# Nanobody substitutions against phosphocarrier protein HPr

Target, phosphocarrier protein HPr from Halanaerobium: MINAFYISEDKNNYPFQTNQEEMKGGKNLKSCLIELKNKTGLHARPASQFVSEAKNYESEVEIGKDNRSVNAKSIMGLMTLEASYGDKIKLIVNGNDEDKALKELAELVKSFE

Starting nanobody, numbered sequentially along the chain: QVQLVETGGGLVQAGGSLRLSCAASGSTSSVKTMGWFRQAPGKEREFVATIVRRGGSTYYADSVKGRFTISRDNGKNMVYLQMHSLKPEDTAIYYCAASTLWWSLSPDQYAYWGQGTQVTVSS

Folding the sequences together gives this model.
């Protein structure tokens, strides 16, 4: 199974399918790839904590897994993703505060135990 | 709501080219991603190509990479699929689709669909 962010890509149009590495500077969506290392992944308290923190930012926030994504400011949406220990998720942000949102939310995910 | 209308399908010989167009109308401000899917007889609808509104990033299925190009018209709600080096296995109904999510490669992530346009590639 291929990674949700990685589809056989046209190298001429090569943006956000990889980790947080920027391909074309500021014209692409801000995103990063994070492997979930915590026991519960994005379920229960981690999910509610992420949603609560995401709501503090003006930016839209999505989390993707495989070929799907969800609105990460919705607890019900986030739970349907079923992101678990060992899954690689794509954190996607878009808005005026997207740089701060990406940084802080990525750190939050990495801080889960 | 969003309405999508595909045009440009038809019959073409193997090795030939076609350009599909998709016009979007209605409440299009929420559309973040548009794409093309196709369905051959007896098969499931499969991803072909997608283009993200911000930045214009594109993604292609392995089977069409290097042969198909998805593009968008600035200032209009138009998306195109330029198809080159067509093969009989490209024969399918091609659907334009629109999503309100930034990352959408699965058909169930697309809220709006066109009626489809037939592409037939003869050997």
């Amino acid at each position: 199974m291929i990674n949700a962010f990685y589809i056989s890509e046209d190298k001429n149009n090569y943006p956000f399918q990889t980790n947080q590495e920027e391909m074309k500077g500021g014209k692409n969506l801000k995103s990063c790839l994070i492997e979930l290392k915590n026991k519960t992944g994005l379920h229960a308290r981690p999910a509610s904590q992420f949603v609560s923190e995401a709501k503090n930012y003006e930016s839209e926030v999505e989390i993707g897994k495989d070929n799907r994504s969800v609105n990460a400011k919705s607890i019900m949406g986030l739970m349907t993703l079923e992101a678990s220990y060992g899954d690689k998720i794509k954190l996607i942000v878009n808005g005026n505060d997207e740089d701060k949102a990406l940084k802080e939310l990525a750190e939050l995910v990495k801080s889960f135990e | 709501q969003v309405q999508l209308v595909e045009t440009g399908g038809g019959l073409v010989q193997a090795g030939g080219s076609l350009r599909l167009s998709c016009a979007a109308s209605g409440s299009t401000s929420s559309v973040k991603t548009m794409g093309w899917f196709r369905q051959a007889p007896g098969k499931e609808r499969e991803f072909v190509a997608t283009i993200v509104r911000r930045g214009g990033s594109t993604y292609y299925a392995d089977s069409v990479k290097g042969r198909f190009t998805i593009s968008r018209d600035n200032g209009k709600n138009m998306v195109y699929l330029q198809m080159h080096s067509l093969k009989p296995e490209d024969t399918a109904i091609y659907y334009c689709a629109a999503s309100t999510l930034w990352w959408s490669l699965s058909p169930d992530q697309y809220a709006y669909w066109g009626q489809g346009t037939q592409v037939t590639v003869s050997s």

All structures here, and every verdict on whether a change strengthens, weakens or maintains binding, come from computation rather than measurement.

## CDR2 and the surface around HPr's L29

The first variant, S57D, outperforms the starting nanobody in silico. The serine rests against HPr's F16, whereas the aspartate hydrogen-bonds to HPr's Y6 in a shifted pose. The binder's R54 also gains contact with the target's N28, and its W103 with the target's I92, so the benefit may lie partly in this resettling. S57D becomes the template, the design on which further substitutions are made and judged.

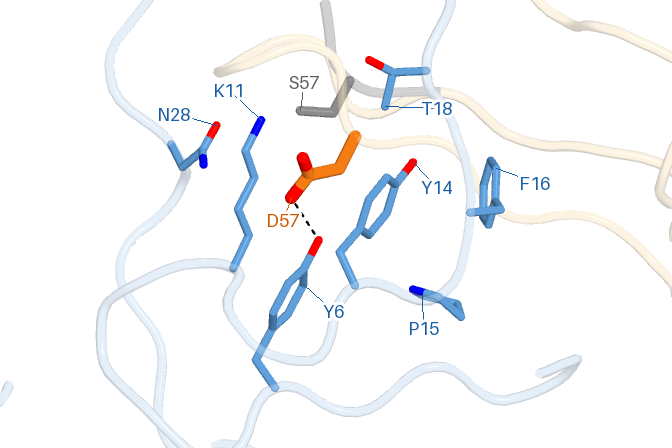
S57D near HPr's Y6, F16 and N28, with the old side chain gray, the new one orange and target residues blue. In every panel, a dashed line is a polar contact in that particular model; the discussion ignores those that don't recur across predictions.

With R54K+D57Q, predicted affinity decreases. The arginine forms a salt bridge with HPr's E98 and hydrogen-bonds to the backbone of its K27 and N28. Lysine keeps the charge but retains only the contacts with HPr's L29 and N94, while the glutamine finds no lasting partner. Either loss could be responsible.

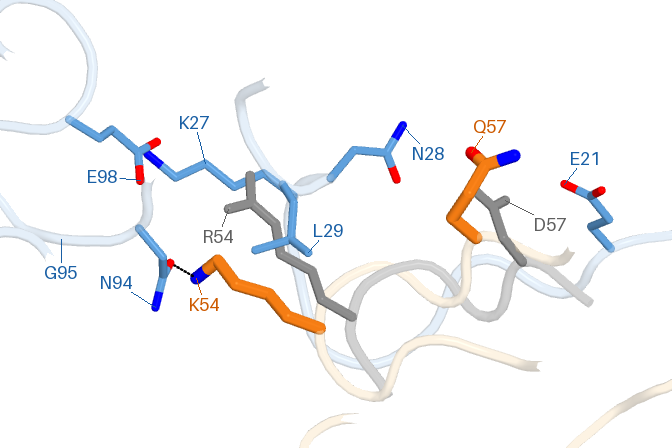
R54K+D57Q with HPr's K27, N28, L29, N94 and E98.

D57Y is a poorer predicted binder than the template. The ring lies against HPr's F16, M23, N28 and L29, but the hydrogen bond to its Y6 disappears, and the binder's W102 loses contact with the target's I92. Extra packing here apparently does not repay the disturbance.

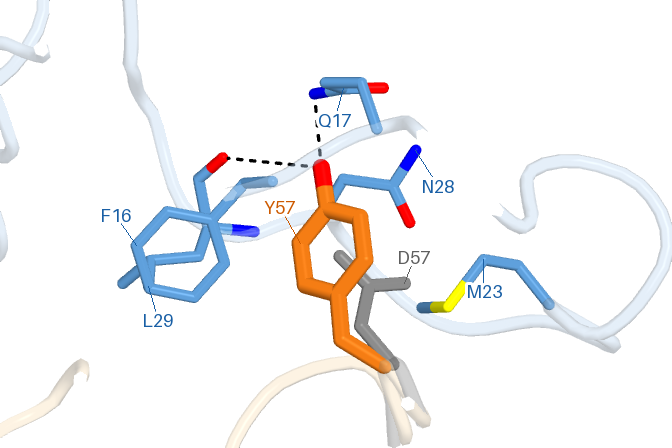
D57Y among HPr's F16, M23, N28 and L29, with the old binder laid onto the new pose.

V52R, also in CDR2, is expected to hurt. The valine only grazes HPr's L29. Arginine packs against that leucine but brings a positive charge close to HPr's K90, and the binder's W103 comes away from the target's I92. Repulsion and added bulk are both plausible causes.

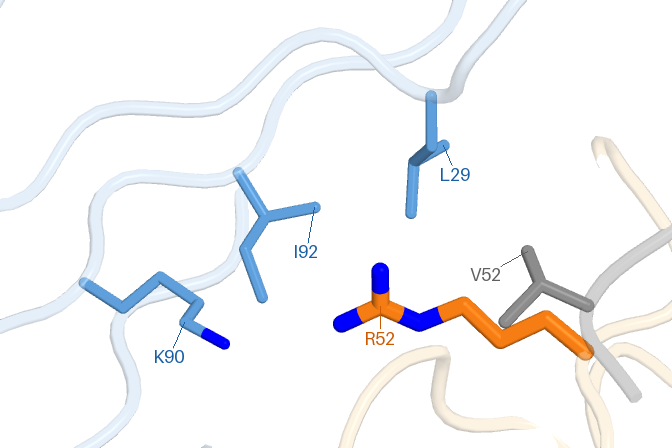
V52R beside HPr's L29, K90 and I92.

## CDR3 and HPr's strands

T100Y+S104T comes out far behind in the prediction. In the template, these CDR3 residues only brush HPr's E62 and N67, respectively. The variant cannot be placed reliably on the target, so contacts offer no explanation, and neither substitution can be singled out.

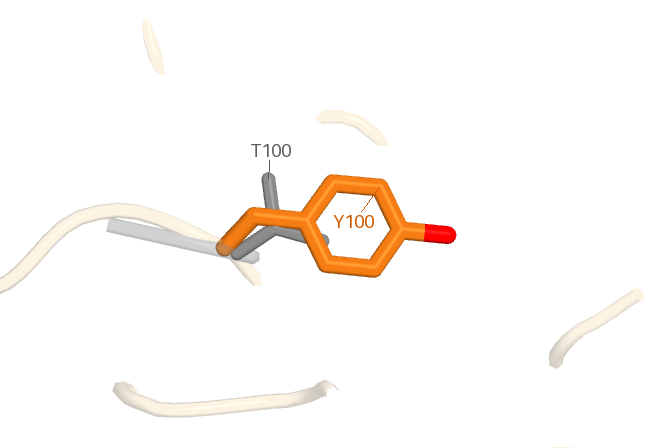
T100Y, with the variant laid onto the earlier design's pose and no target residue near enough to draw.

Predicted affinity increases with W102L. The tryptophan packs against HPr's L29, E62, I92 and N94 and hydrogen-bonds to its E60. Leucine gives up that bond but keeps the packing and a backbone hydrogen bond to the target's E62. As the pose adjusts, the binder's K32 settles against HPr's E60, D57 against N28, and W103 against N67, although some other contacts lapse. A smaller hydrophobic side chain may let the loop seat more comfortably. The template is now S57D+W102L.

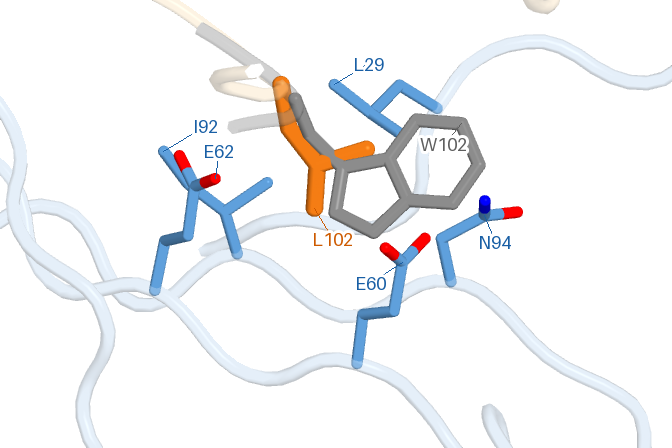
W102L with HPr's L29, E60, E62, I92 and N94.

Q109D underperforms by a wide margin in silico. Like the glutamine, the aspartate lies against HPr's R68 and hydrogen-bonds to the backbone of its S69. The losses are elsewhere: the binder's D108 and W103 both part from that arginine, and its Y59 no longer bonds to the target's K90. An acid near an arginine looks attractive, but placing it next to D108 may upset an existing salt bridge.

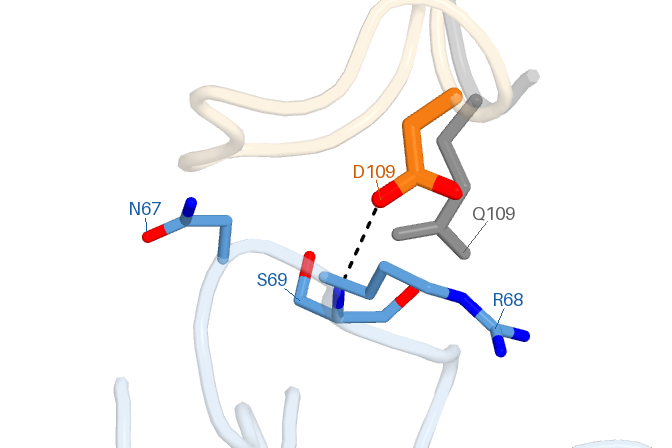
Q109D next to HPr's N67, R68 and S69.

## The loops facing HPr's N28 and N67

G55E+D108E is a poorer predicted binder. In CDR2, glycine hardly reaches HPr's K27 and N28, while glutamate contacts its N28, L29 and N94. The binder's neighboring R54, however, loses its bonds to the target's K27, N94 and E98. In CDR3, lengthening the acid at 108 is accompanied by loss of the salt bridge to HPr's R68. The cost could come from either loop.

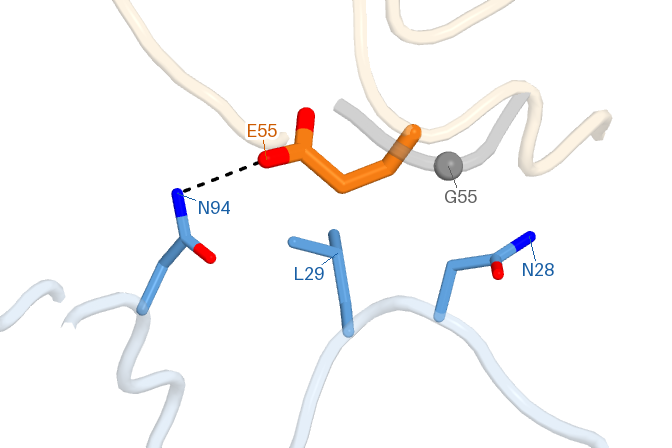
G55E with HPr's N28, L29 and N94, the old binder laid onto the new pose.

Predicted affinity drops sharply with S104F. The serine makes only glancing contact with HPr's N67. Phenylalanine finds no consistent partner, and the nanobody adopts a different pose, suggesting that the original arrangement of CDR3 depends on more than this serine's direct contact.

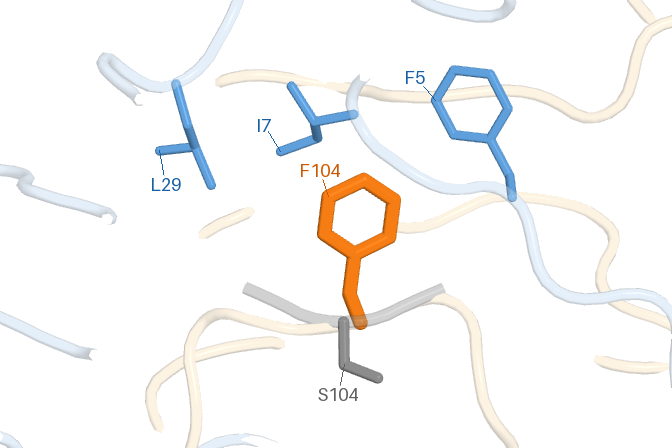
S104F with HPr's F5, I7 and L29, the old binder laid onto the new pose.

D57L comes out behind in the prediction. In the current template, the aspartate packs against and hydrogen-bonds to HPr's N28. Leucine instead leans on the target's L29, which the binder's L102 no longer reaches, and the binder's R54 loses its salt bridge to HPr's E98. A short acid seems to suit this position better than a hydrophobic group.

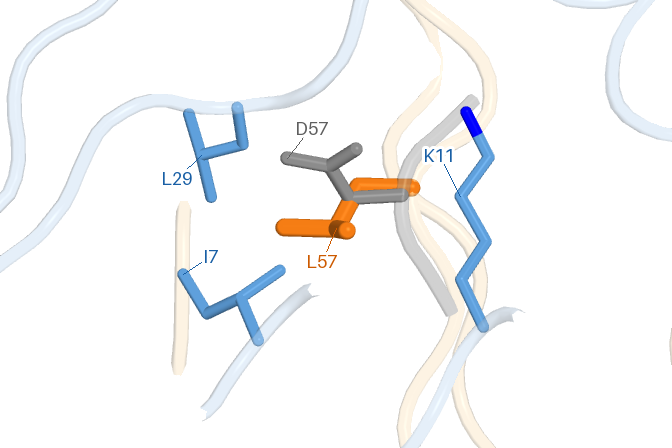
D57L with HPr's I7, K11 and L29, the old binder laid onto the new pose.

## CDR3 along HPr's E62 to S69

L101N+S104D is expected to hurt considerably. The leucine packs against HPr's E62, whereas the asparagine contacts its S69 in a different pose. The aspartate at 104 only skims the target's N67, R68 and S69, forming no salt bridge. Lost hydrophobic packing and a disturbed loop are both possible reasons.

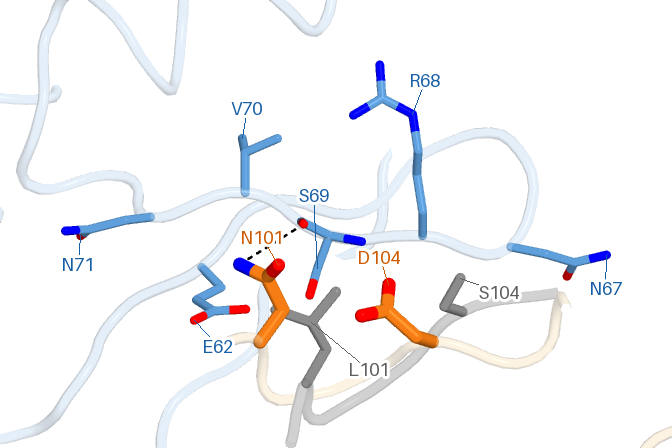
L101N+S104D near HPr's E62, N67, R68 and S69.

S106A leaves predicted affinity about the same. The hydrogen bond to HPr's N67 runs backbone to backbone, so alanine preserves it. The methyl group adds packing on the target's R68, while the binder's K32 loses packing on the target's E60. The hydroxyl appears dispensable here, but with no clear gain the template keeps serine.

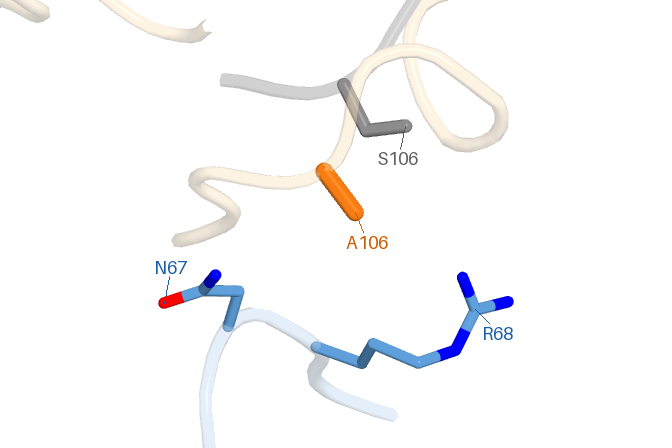
S106A beside HPr's N67 and R68.

L101E+L102Y is a much poorer predicted binder. Both leucines pack against HPr's E62, and L102 also covers its L29, I92 and N94. No dependable pose emerges for the variant. An acid at 101 could be repelled by the target's E62, but the tyrosine's contribution cannot be separated.

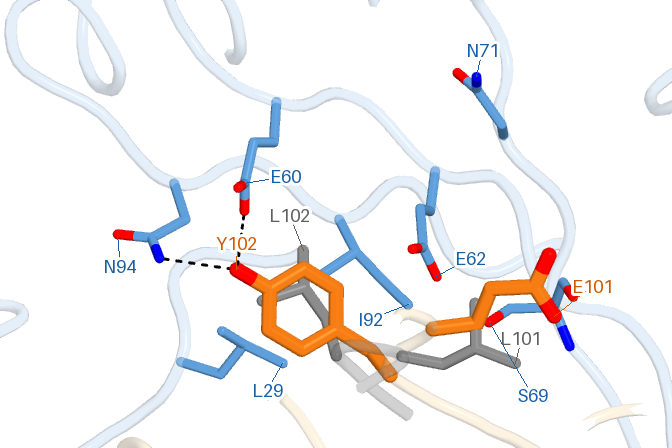
L101E+L102Y with HPr's L29, E60, E62, I92 and N94.

S104E falls far behind the template in silico. The serine's light touch on HPr's N67 gives way to a complex that cannot be modelled with confidence. As with phenylalanine, the replacement is larger, so limited room or a need for serine in shaping the loop may be the issue.

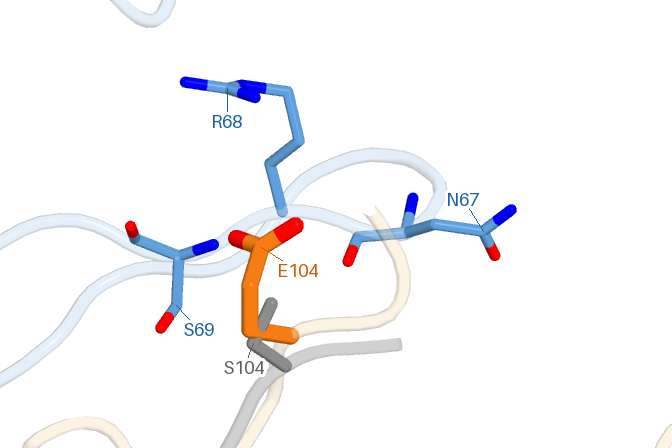
S104E near HPr's N67, R68 and S69, with the variant laid onto the earlier design's pose.

With L102E, predicted affinity decreases steeply. The variant has no trustworthy pose, but the template suggests a reason: a carboxylate would replace the leucine covering HPr's hydrophobic L29 and I92, close to its acidic E60 and E62. Both the tryptophan and the leucine seen here avoid that mismatch.

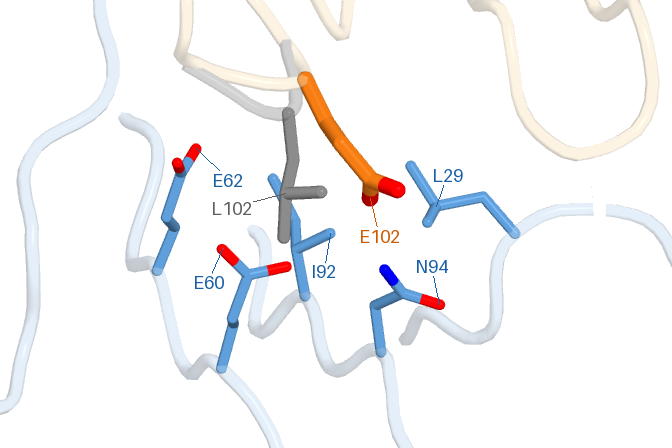
L102E among HPr's L29, E60, E62, I92 and N94, with the variant laid onto the earlier design's pose.

R54S+L102N also underperforms heavily in silico. Serine removes the CDR2 arginine that bonds to HPr's K27, N94 and E98, and asparagine puts a polar group where leucine covers its L29 and I92. The binding mode is left uncertain. The result fits a hydrophobic preference at 102, though it does not isolate one.

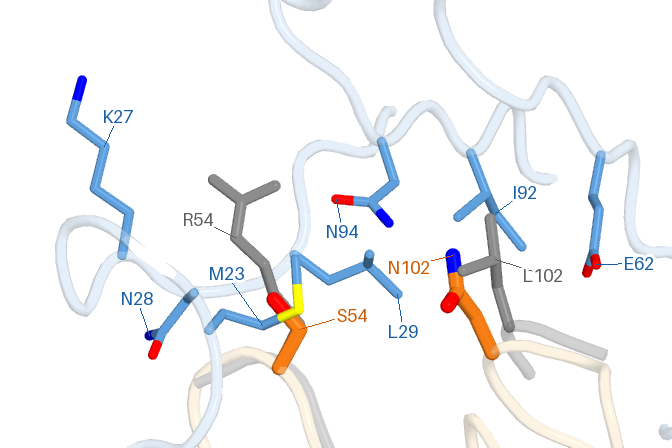
R54S+L102N near HPr's K27, L29, E62, I92 and N94, with the variant laid onto the earlier design's pose.

## CDR2 and HPr's M23 to L29

G55P+Y59A is expected to hurt substantially. Proline packs against HPr's K27, N28 and L29, more fully than glycine does. Alanine loses the tyrosine's hydrogen bond to the target's K90 and meets its P15 in a different pose. Stiffening the loop or removing the aromatic ring could each account for the rearrangement.

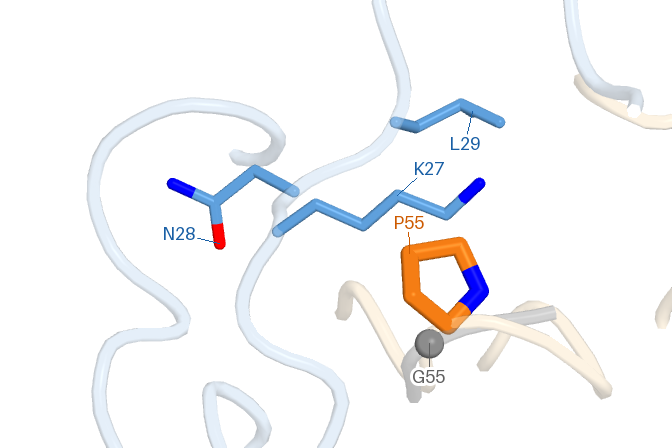
G55P against HPr's K27, N28 and L29, the old binder laid onto the new pose.

G56R+Y59F comes out far ahead in the prediction. Glycine has no steady partner, but arginine packs against HPr's M23 and G26, hydrogen-bonds to the backbone of its K24 and pairs backbone to backbone with its G26. Phenylalanine, lacking the hydroxyl, only grazes the target's K90. New salt bridges join the binder's D57 to HPr's K27 and the framework's R19 to HPr's E22, while the binder's R54 gives up its bonds to the target's K27, N94 and E98. Engaging this stretch of HPr plausibly drives the gain, though neither substitution is tested alone. Both join the template.

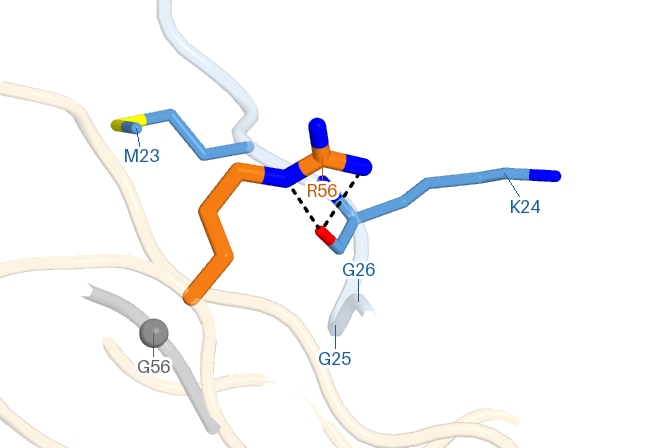
G56R with HPr's M23, K24, G25 and G26.

## CDR3 at HPr's R68

Made on this template, Q109D again gives a far poorer predicted binder. The glutamine packs against HPr's R68 and hydrogen-bonds to the backbone of its S69, whereas the aspartate variant yields no convincing pose. Seeing the penalty in both backgrounds suggests that this site prefers the longer, neutral amide.

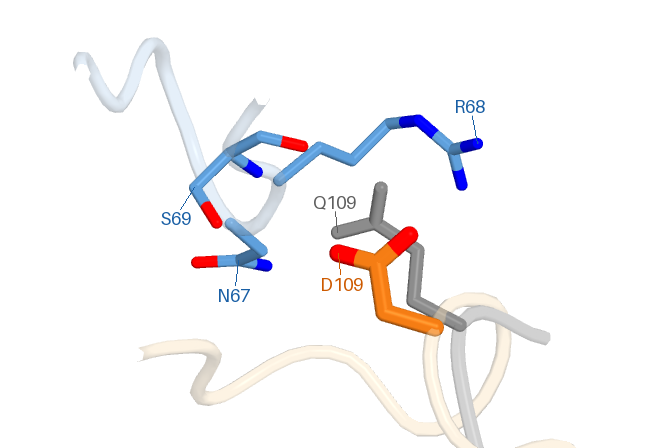
Q109D near HPr's N67, R68 and S69, with the variant laid onto the earlier design's pose.

## The resulting interface

The best design overall is G56R+S57D+Y59F+W102L. It has a confidently modelled interface and far outperforms the starting nanobody in silico.

Its sequence: QVQLVETGGGLVQAGGSLRLSCAASGSTSSVKTMGWFRQAPGKEREFVATIVRRGRDTFYADSVKGRFTISRDNGKNMVYLQMHSLKPEDTAIYYCAASTLLWSLSPDQYAYWGQGTQVTVSS

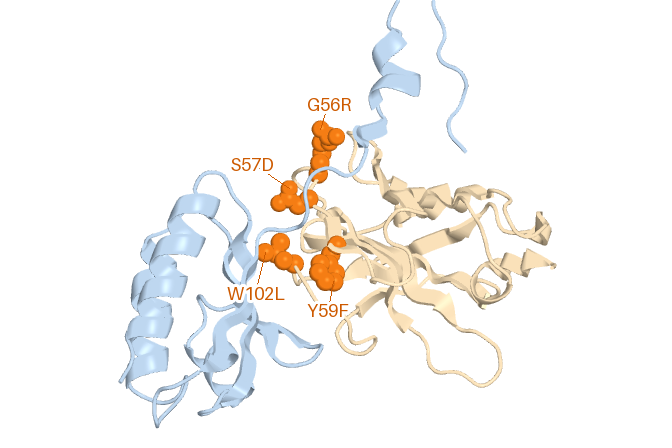
The whole final complex, with HPr pale blue, the nanobody pale orange and side chains that differ from the start as orange spheres.

The predictions favor a binder that holds two regions of HPr. On the first, CDR3 supplies hydrophobic side chains: L101 against the target's E62 and V70, L102 against its E60, E62, I92 and N94, and W103 against its L29, K90 and I92. Leucine is preferred to tryptophan at 102. Around this core, the binder's K32 pairs with HPr's E60, D108 pairs with R68, and the neutral Q109 bonds to the S69 backbone. Binder positions 104 to 106 hydrogen-bond to the backbone of HPr's N67. Serine is favored at 104, while 106 also accepts alanine.

The second region runs from HPr's E21 to L29. Here the predictions favor arginine at binder position 56 together with phenylalanine at 59, and a short acid at 57 facing the target's K27. The binder's T58 and framework residues I70, R72 and N74 pair with the backbone of this stretch, and its R19 forms a salt bridge with HPr's E22. These framework contacts are modelled but not probed by substitution.

The predictions argue against glutamate at binder position 102, aspartate at 109, larger side chains at 104, tyrosine or leucine at 57, and arginine at 52 near HPr's K90. Polar replacements at 101 also fare badly, though only in combinations. A substitution that adds local contacts can still lower predicted affinity, so it is worth checking what it costs elsewhere in the interface.